# Editing a nanobody against an Abi family protein

The target is an Abi family protein from Actinomycetes.

Target sequence, possibly a single domain of the protein: MLQSWFKTYVRVRNICAHHGRLWNRFLGVYPVIPKSRTVRWLNERSVFDTSNPRALERKRLYPVLVSLQSILFTISPHSTWALRLHSLLGKYQRIPLNALGMKANWDTDEFWQEAFEAGS

Starting nanobody (VHH), numbered sequentially along the chain: QVQLQESGGGLVQPGGSLRLSCAASGSIYRIIVMGWYRQTPGNQRELVATIGSRGYARYADSLKGRFTISRENAENTVYLQMNSLKPEDTAIYYCKYLLYEDYYTPGPYWGQGTQVTVSS

In silico complex, binder last:
Amino acid sequence: MLQSWFKTYVRVRNICAHHGRLWNRFLGVYPVIPKSRTVRWLNERSVFDTSNPRALERKRLYPVLVSLQSILFTISPHSTWALRLHSLLGKYQRIPLNALGMKANWDTDEFWQEAFEAGS
Amino acid sequence: QVQLQESGGGLVQPGGSLRLSCAASGSIYRIIVMGWYRQTPGNQRELVATIGSRGYARYADSLKGRFTISRENAENTVYLQMNSLKPEDTAIYYCKYLLYEDYYTPGPYWGQGTQVTVSS
Repeated sequence: MLQSWFKTYVRVRNICAHHGRLWNRFLGVYPVIPKSRTVRWLNERSVFDTSNPRALERKRLYPVLVSLQSILFTISPHSTWALRLHSLLGKYQRIPLNALGMKANWDTDEFWQEAFEAGS
Repeated sequence: QVQLQESGGGLVQPGGSLRLSCAASGSIYRIIVMGWYRQTPGNQRELVATIGSRGYARYADSLKGRFTISRENAENTVYLQMNSLKPEDTAIYYCKYLLYEDYYTPGPYWGQGTQVTVSS
């Protein structure tokens, strides 16, 4: 699992190093979606399941953002990163959430609410 | 100090309706999410509904179609319209805001709860 996540982060880092945009971009890879309930993840785990007719695109930025916060719950449990992400997306509403692969109600998922609360 | 005040609870017959309100007052810089939870004796609080910063809602699966969450941003107020009430809906209903009181100090705030009793 973590090997897949780090390979995806290398892809994201390389895009940024070449001044590429992350939003409205198909990354071509995605972090392995955890099956174990011991890994903190979106409460709606089937959101990236390709058999789901309403599945979000897992090769856009959103699964990368979820995986980063999943790691932060362990290595930096009081991180304000999720709150900063929320503020950024609120400030720059010209970027459509679907261009990142996100649902309009993404901030209602219990995973994200726990992340916002942890940043206090 | 942020304070949350629920209202609209009470006794209602099965099949009836209630509308809960929760007004937030005090120093509020930014509201992230608002929600309704409920609790019966001997059980943990359970999610009823949440509404995100863009006004899109999420509901507990068991309650879909009967309850509607909405928000009034100008008054910092969240509502829960409860229709087709059943005895199983009898609980203490709590509102929860996740908000910044100031630019740097986000935190969850809970109301004191309002009793809803559905009695045949």

Every structure and binding effect described here is computed, and none has been measured.

## 1. S53K and L98I

In the S53K, L98I variant, recognition of the target is predicted to be far poorer than in the starting design. Before the edits, the binder's Ser53 in CDR2 hydrogen bonds to target Asp107 through both backbone and side chain, while Leu98 in CDR3 rests against target Phe116 and Glu117. Afterward, the binder cannot be placed reliably.

Lysine might seem a natural partner for aspartate, but it is too long to put its charged tip where serine's hydroxyl sat. Isoleucine keeps leucine's size but branches closer to the backbone. Either mismatch could be responsible, and the starting design remains the current lead.

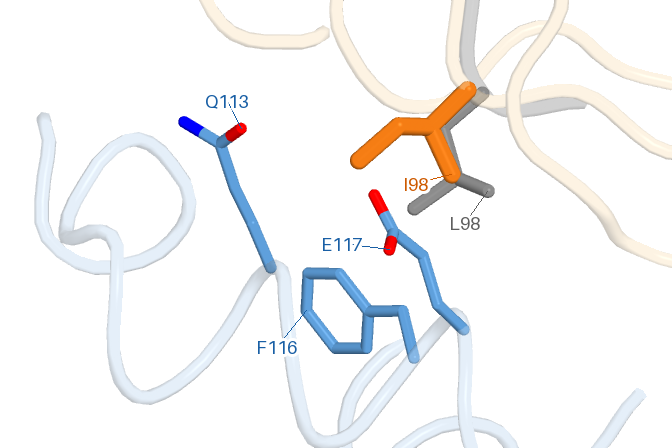
L98I beside target Gln113, Phe116 and Glu117, with the old side chain in gray, the new one in orange and target residues in blue. Throughout, dashed lines are the polar contacts of just the one model drawn; some don't hold up in repeat predictions, and the text doesn't count them.

## 2. I32Y and Y100I

I32Y and Y100I leave the nanobody a weaker predicted binder. In the current lead, Ile32 in CDR1 lies against target His86 and Phe116, and Tyr100 in CDR3 only grazes target Leu83 and Ser87. The variant's position is uncertain, so its contacts cannot be read. A tyrosine may be too bulky for the space Ile32 fills, although losing the ring at position 100 could also matter. Neither edit is kept.

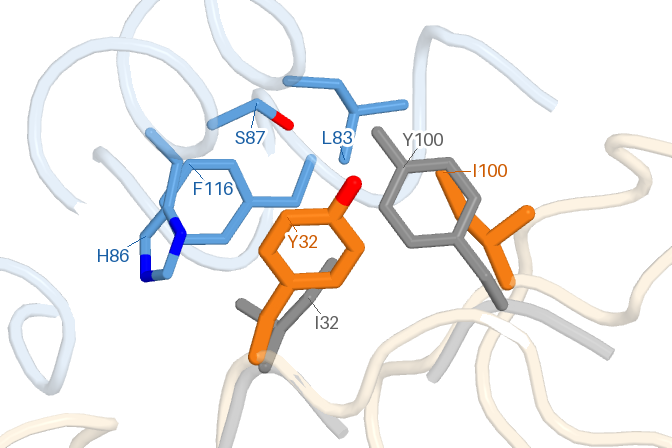
I32Y and Y100I with target Leu83, His86, Ser87 and Phe116.

## 3. I51V and L98Y

If the binder is edited by I51V and L98Y, it is expected to bind far less strongly. Its Ile51 in CDR2 makes only glancing contact with target Thr108, whereas Leu98 sits against target Phe116 and Glu117. No dependable complex emerges after the edits. Crowding by the larger tyrosine is a plausible cause, but shortening residue 51 could also disturb the support for CDR2. The current lead stands.

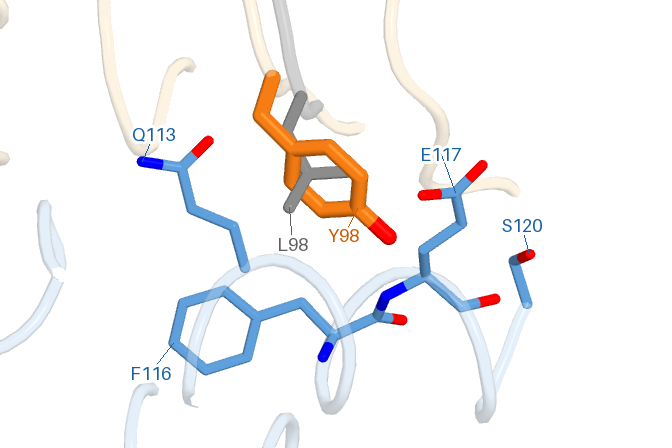
L98Y with target Gln113, Phe116, Glu117 and Ser120.

## 4. Y29S and P106A

Y29S and P106A leave the binder's predicted hold on the target tighter than the current lead's. Position 29 in CDR1 has no lasting target contact as either tyrosine or serine. In CDR3, alanine gives up the contact that Pro106 made with target Leu83, and the binder's Tyr104 now meets target Thr80.

The contacts at the edited positions do not explain the gain. Proline restricts the backbone, so removing it may let CDR3 settle differently, but its effect cannot be separated from that of Y29S. The variant becomes the current lead.

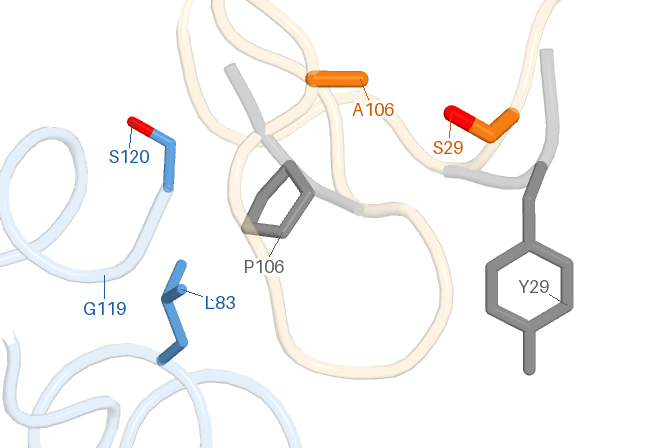
P106A and Y29S with target Leu83, Gly119 and Ser120.

## 5. I32V and R54W

With I32V and R54W, computed recognition of the target is much poorer. The current lead's Arg54 in CDR2 hydrogen bonds to the backbone of target Leu89 and lies along Leu97, a job suited to a long, flexible chain with a polar tip. Rigid tryptophan probably cannot copy that reach. Valine, meanwhile, shortens the side chain that touched target His86 and Phe116. The variant has no trustworthy placement, and both edits are dropped.

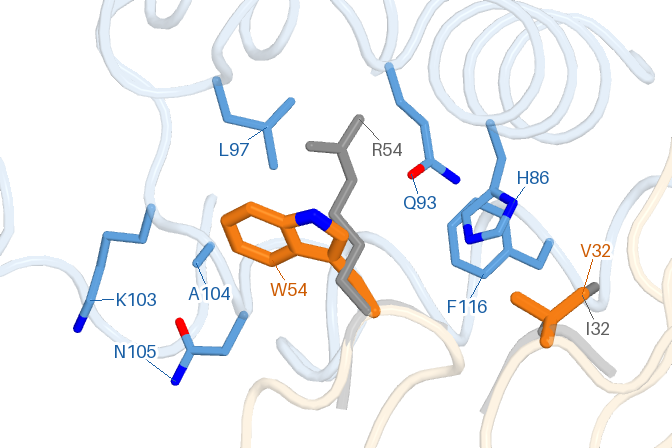
R54W and I32V, overlaid on the earlier design's pose, near target His86, Gln93, Leu97 and Phe116.

## 6. V33I, R54N and T105G

V33I, R54N and T105G make the nanobody a far weaker binder in the prediction. All three replace contact residues. Val33 in CDR1 fits against target Asp107, Thr108 and Gln113, and Arg54 reaches target Leu89 and Leu97. Thr105 in CDR3 hydrogen bonds to the backbone of target Phe116 and touches Glu117 and Ser120.

The new complex is too uncertain to interpret. Isoleucine may crowd its site, asparagine may fall short, and glycine has no side chain to offer. The current lead is unchanged.

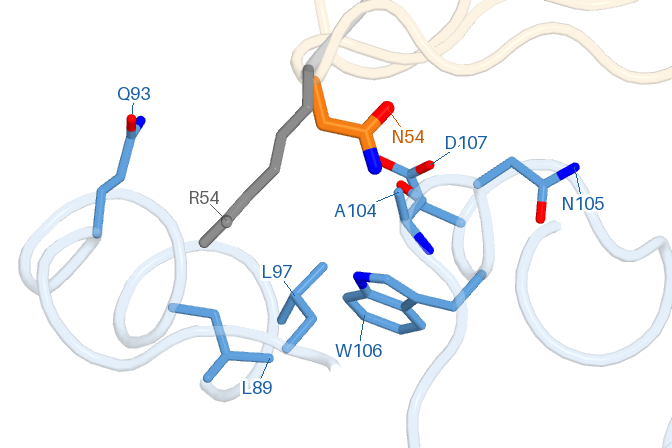
R54N, overlaid on the earlier design's pose, near target Leu89, Gln93, Leu97 and Asp107.

## 7. G52K, R58Q and Y104H

Edited by G52K, R58Q and Y104H, the binder is predicted to bind much less strongly. In the current lead, Arg58 in CDR2 forms a salt bridge with target Glu44, hydrogen bonds to Thr108 and leans on Thr108 and Asp109. The binder's Gly52 skims target Asp107 and Thr108, and its Tyr104 touches target Thr80.

The variant finds no well-defined position. Neutral glutamine cannot form the salt bridge, and lysine may not fit where glycine sat, though the share of each edit is unknown. None is carried forward.

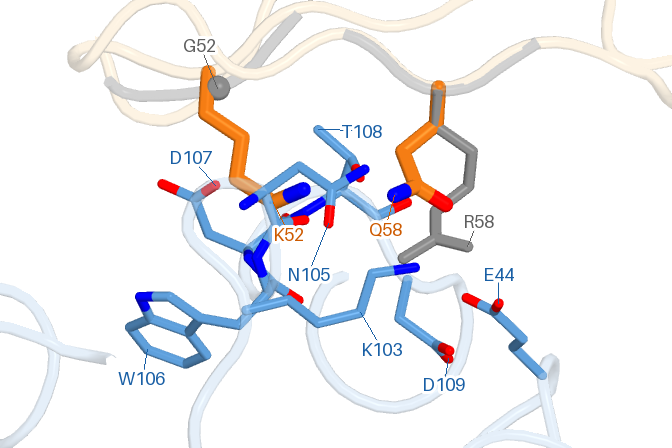
G52K and R58Q, overlaid on the earlier design's pose, near target Glu44, Asp107, Thr108 and Asp109.

## 8. I32M, G52P and G107S

I32M, G52P and G107S leave the modelled hold on the target far looser. The edits replace the binder's Ile32, against target His86 and Phe116, and two glycines in faint contact: Gly52 with target Asp107 and Thr108, and Gly107 in CDR3 with target Ser120. No reliable arrangement results. Glycine permits close approaches and backbone angles that other residues resist, so it may matter even where it contacts little. The current lead stays.

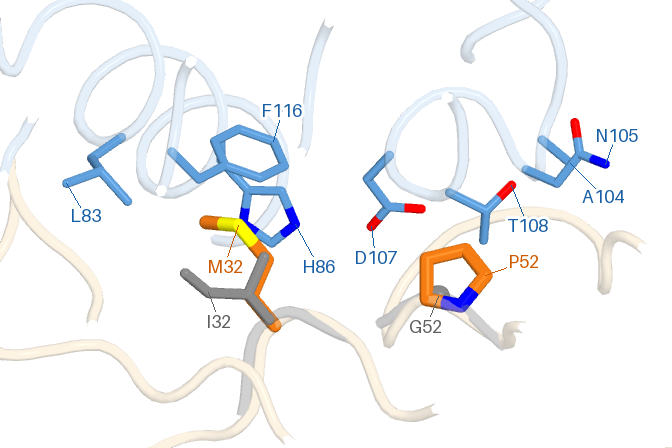
I32M and G52P, overlaid on the earlier design's pose, near target His86, Asp107, Thr108 and Phe116.

## 9. V33L and R58H

In the V33L, R58H variant, predicted recognition is poorer. The binder's Leu33 keeps valine's contact with target Gln113 but loses Asp107 and Thr108. His58 merely brushes target Asn105 and Thr108, without arginine's salt bridge to Glu44 or hydrogen bond to Thr108. Elsewhere, binder Lys96 gains a hydrogen bond to target Gln113, and binder Tyr104 leaves target Thr80.

Histidine is shorter than arginine and mostly uncharged, which probably suits this acidic patch less well, though leucine may contribute too. Both edits are set aside.

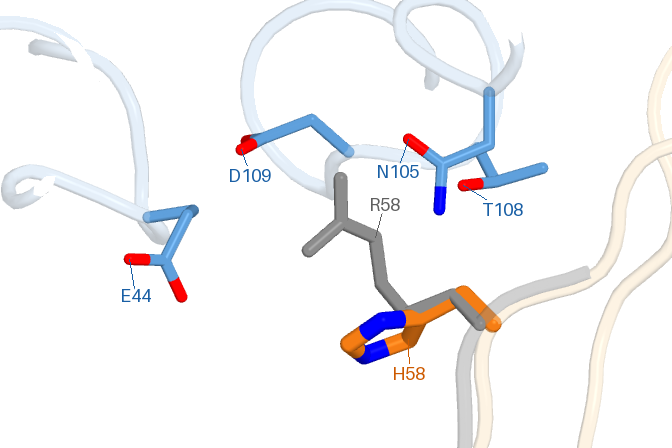
R58H with target Glu44, Asn105, Thr108 and Asp109.

## 10. S53G and Y100F

S53G and Y100F leave the nanobody a much weaker predicted binder. Each removes a hydroxyl. The current lead's Ser53 hydrogen bonds to target His86 and Asp107, and glycine retains only the backbone bond to Asp107.

The binder's Tyr100, marginal at the start, is well engaged in the current lead: it lies against target Leu83 and His86 and hydrogen bonds to His86 and the backbone of Leu83 and Ser87. Phenylalanine keeps only the nonpolar contact with Leu83. Binder Val33 and Tyr104 also lose target Gln113 and Thr80, respectively. The result suggests that one or both hydroxyls matter, and the variant is discarded.

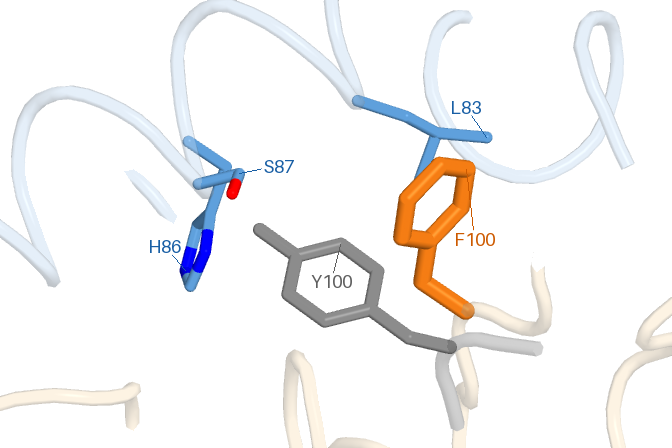
Y100F with target Leu83, His86 and Ser87.

## 11. T50N and Y56N

If the binder carries T50N and Y56N, it is expected to bind about as strongly as the current lead. Both CDR2 positions keep their partners, with Asn50 against target Thr108 and Asn56 against target Ala104 and Asn105. Binder Ile32 and Thr105 pick up packing with target Leu83 and Phe116, respectively, while Val33 loses target Asp107. The aromatic ring at position 56 seems dispensable, but with no clear gain the edits are not adopted.

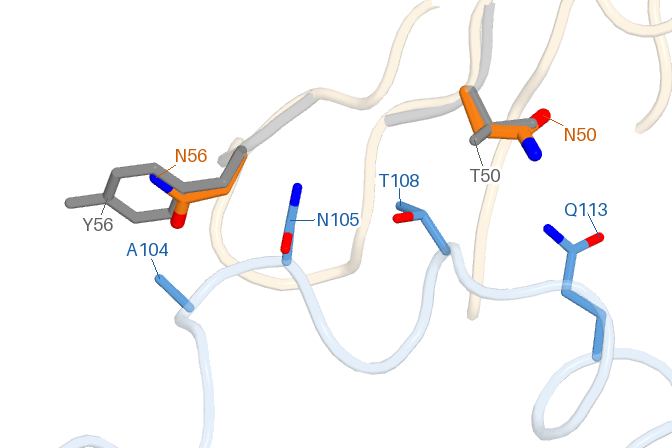
Y56N and T50N with target Ala104, Asn105, Thr108 and Gln113.

## 12. R54F and L98K

R54F and L98K leave the predicted grip on the target far looser. Phenylalanine's side chain cannot donate the hydrogen bond that binder Arg54 gives to the backbone of target Leu89. The binder's Leu98 sits among target Gln113, Phe116 and Glu117, where lysine might pair with the glutamate but would also bring charge beside a nonpolar ring. The variant cannot be positioned with confidence, so both explanations are tentative. The current lead is retained.

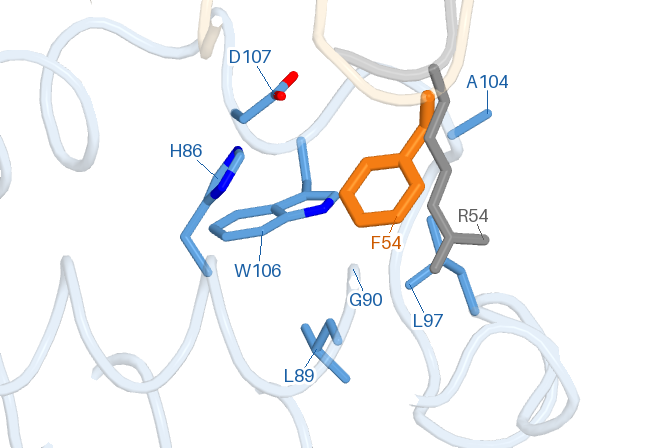
R54F near target His86, Leu89, Leu97 and Asp107.

## 13. I32L and S53T

In the I32L, S53T variant, predicted recognition is essentially intact, although the binder adopts a different pose. Its Leu32 keeps target His86, loses Phe116 and uses its backbone to hydrogen bond to Gln113. Thr53 trades serine's bonds with target His86 and Asp107 for contact with Thr108 and hydrogen bonds to Gln113. The new contacts appear to offset the lost ones, showing that even conservative edits can rearrange a modelled interface. The current lead does not change.

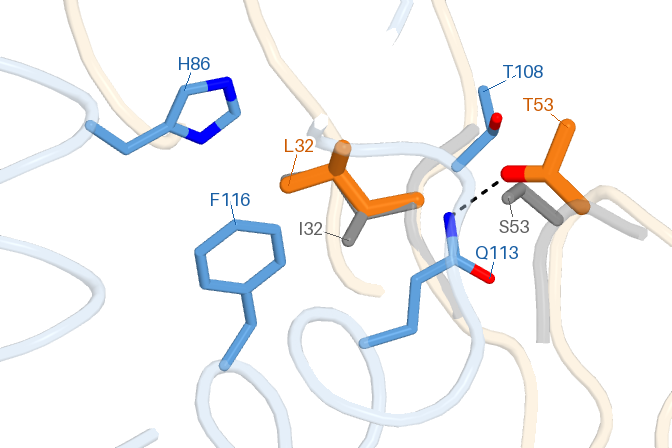
I32L and S53T, with the old binder overlaid on the new pose, beside target His86, Thr108, Gln113 and Phe116.

## 14. V33S and P108K

V33S and P108K make the nanobody a stronger predicted binder. Where its Val33 pressed against target Asp107, Thr108 and Gln113, serine hydrogen bonds to Gln113. In CDR3, Lys108 preserves proline's contact with target Glu117 and adds a salt bridge to it. Each edit gives a polar target residue a complementary partner, so either or both could account for the gain. This variant is now the current lead.

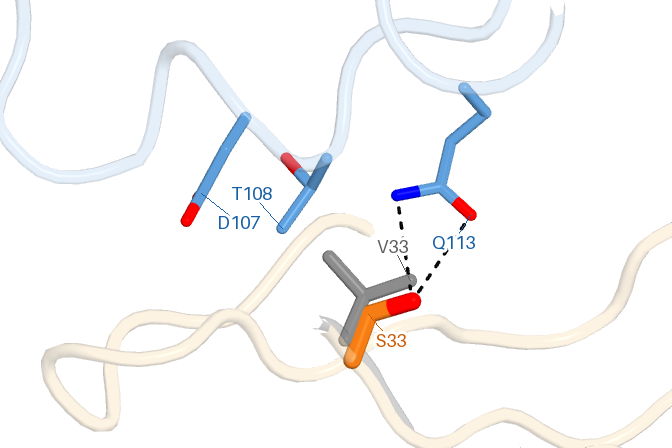
V33S with target Asp107, Thr108 and Gln113.

## 15. T50R, D102E and Y103D

Edited by T50R, D102E and Y103D, the binder is predicted to bind more strongly. Its Thr50 simply touched target Thr108. Arginine keeps that contact, hydrogen bonds to the Thr108 backbone, lies along Gln113 and forms a salt bridge with Glu110.

In CDR3, position 102 has no persistent contact before or after, and Asp103 gives up tyrosine's contact with target Ser87, only grazing Thr80 and Arg84. Binder Tyr104 exchanges target Thr80 for Ser87, binder Arg58 gains a bond to the target's Thr108 backbone, and binder Ile32 loses target His86. Arginine's reach into an acidic patch is the likeliest benefit, but no variant isolates it. All three edits enter the current lead.

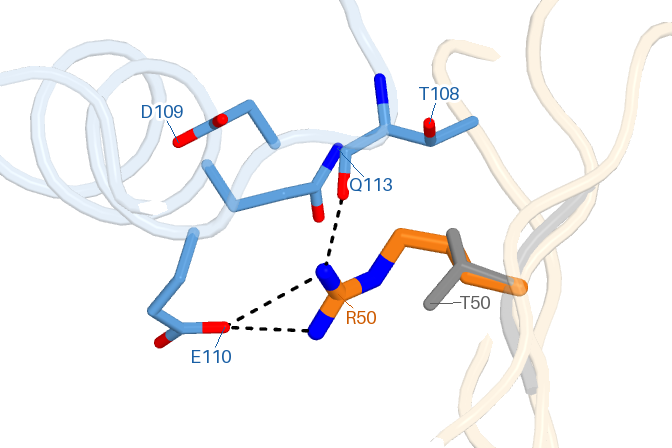
T50R with target Thr108, Asp109, Glu110 and Gln113.

## 16. S33R and Y104D

S33R and Y104D leave the computed hold much looser than the current lead's. Locally, the binder's Arg33 looks attractive: it hydrogen bonds to target Gln113 as serine did, lies against it and adds a salt bridge with Glu117. Asp104 touches target Arg84 and hydrogen bonds to Ser87, where tyrosine covered Leu83, Arg84 and Ser87.

The whole binder shifts, however. Its Arg50 gains a bond to target Gln113, and its Arg54 gains bonds to target Ala104 and Asp107. In exchange, Ile32 loses target Phe116, Arg50 no longer rests on target Thr108, and Ser53 loses its backbone bond to target Asp107. New salt bridges apparently cannot repay a disturbed fit, and the edits are rejected.

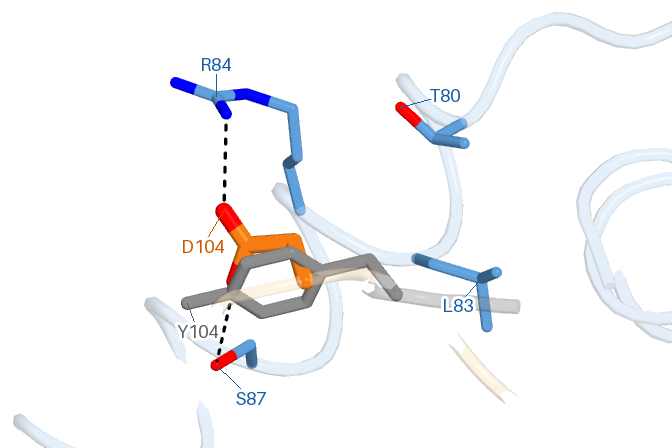
Y104D with target Thr80, Leu83, Arg84 and Ser87.

## 17. S53T and K96N

With S53T and K96N, recognition of the target is predicted to be poorer. The binder's Thr53 keeps serine's bonds to target Asp107 but touches His86 without hydrogen bonding. In CDR3, Asn96 loses lysine's salt bridge with target Glu117 and finds no steady partner.

Binder Arg50 also loses target Glu110, and both Arg50 and Arg58 release the target's Thr108 backbone. They bond instead to target Gln113 and Asn105, respectively, while binder Ile32 regains target His86. Since S53T was tolerated in variant 13, K96N is the likelier cause, though that variant had a different pose. Neither edit is kept.

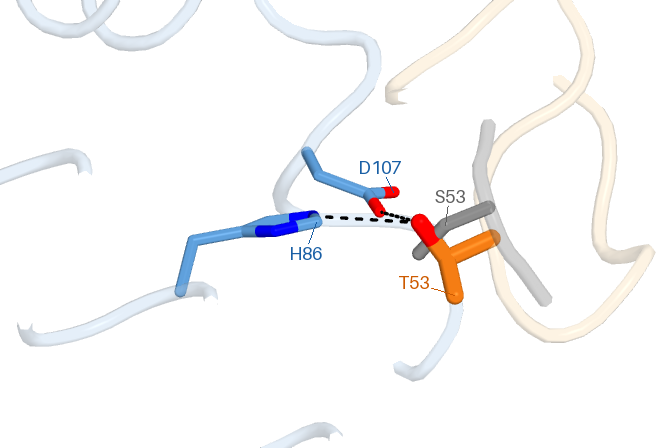
S53T with target His86 and Asp107.

## The resulting design

The best design is variant 15, which carries Y29S, V33S, T50R, D102E, Y103D, P106A and P108K. It is predicted to bind far better than the starting nanobody, and its interface is modelled with confidence.

Final sequence: QVQLQESGGGLVQPGGSLRLSCAASGSISRIISMGWYRQTPGNQRELVARIGSRGYARYADSLKGRFTISRENAENTVYLQMNSLKPEDTAIYYCKYLLYEEDYTAGKYWGQGTQVTVSS

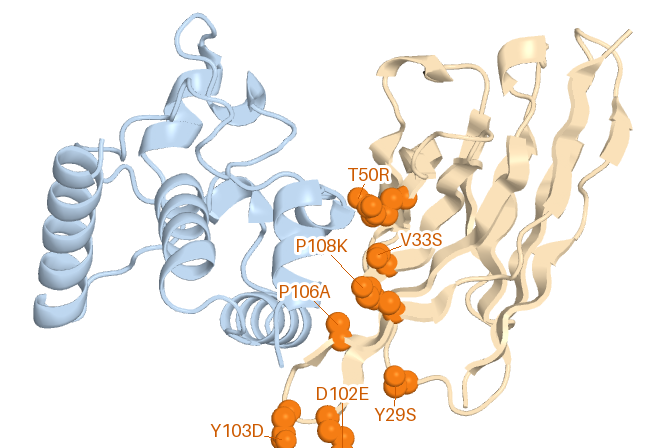
The whole final complex, with the target in pale blue, the binder in pale orange and side chains that differ from the start as orange spheres.

## What this target wants from a binder

The predictions favor long, positively charged side chains facing the target's glutamates: binder Arg50 at Glu110, Arg58 at Glu44, and Lys96 and Lys108 at Glu117. They also favor arginine at position 54, reaching the backbone of target Leu89. Nearby, small residues do best, with Ser33 bonding to target Gln113, Ser53 bonding to target His86 and Asp107, and glycine at 52.

Around target Leu83 and Phe116, the preference is for medium aliphatic side chains at binder positions 32 and 98 and tyrosines at 100 and 104, with Tyr100 also supplying hydrogen bonds. Position 56 appears more forgiving.

The predictions discourage enlarging residue 33, replacing Gly52, Arg54, Arg58, Lys96 or Leu98, removing the hydroxyls at 53 and 100 together, and adding salt bridges at the cost of the overall fit. Because every variant combines edits, each preference for a single position remains an inference.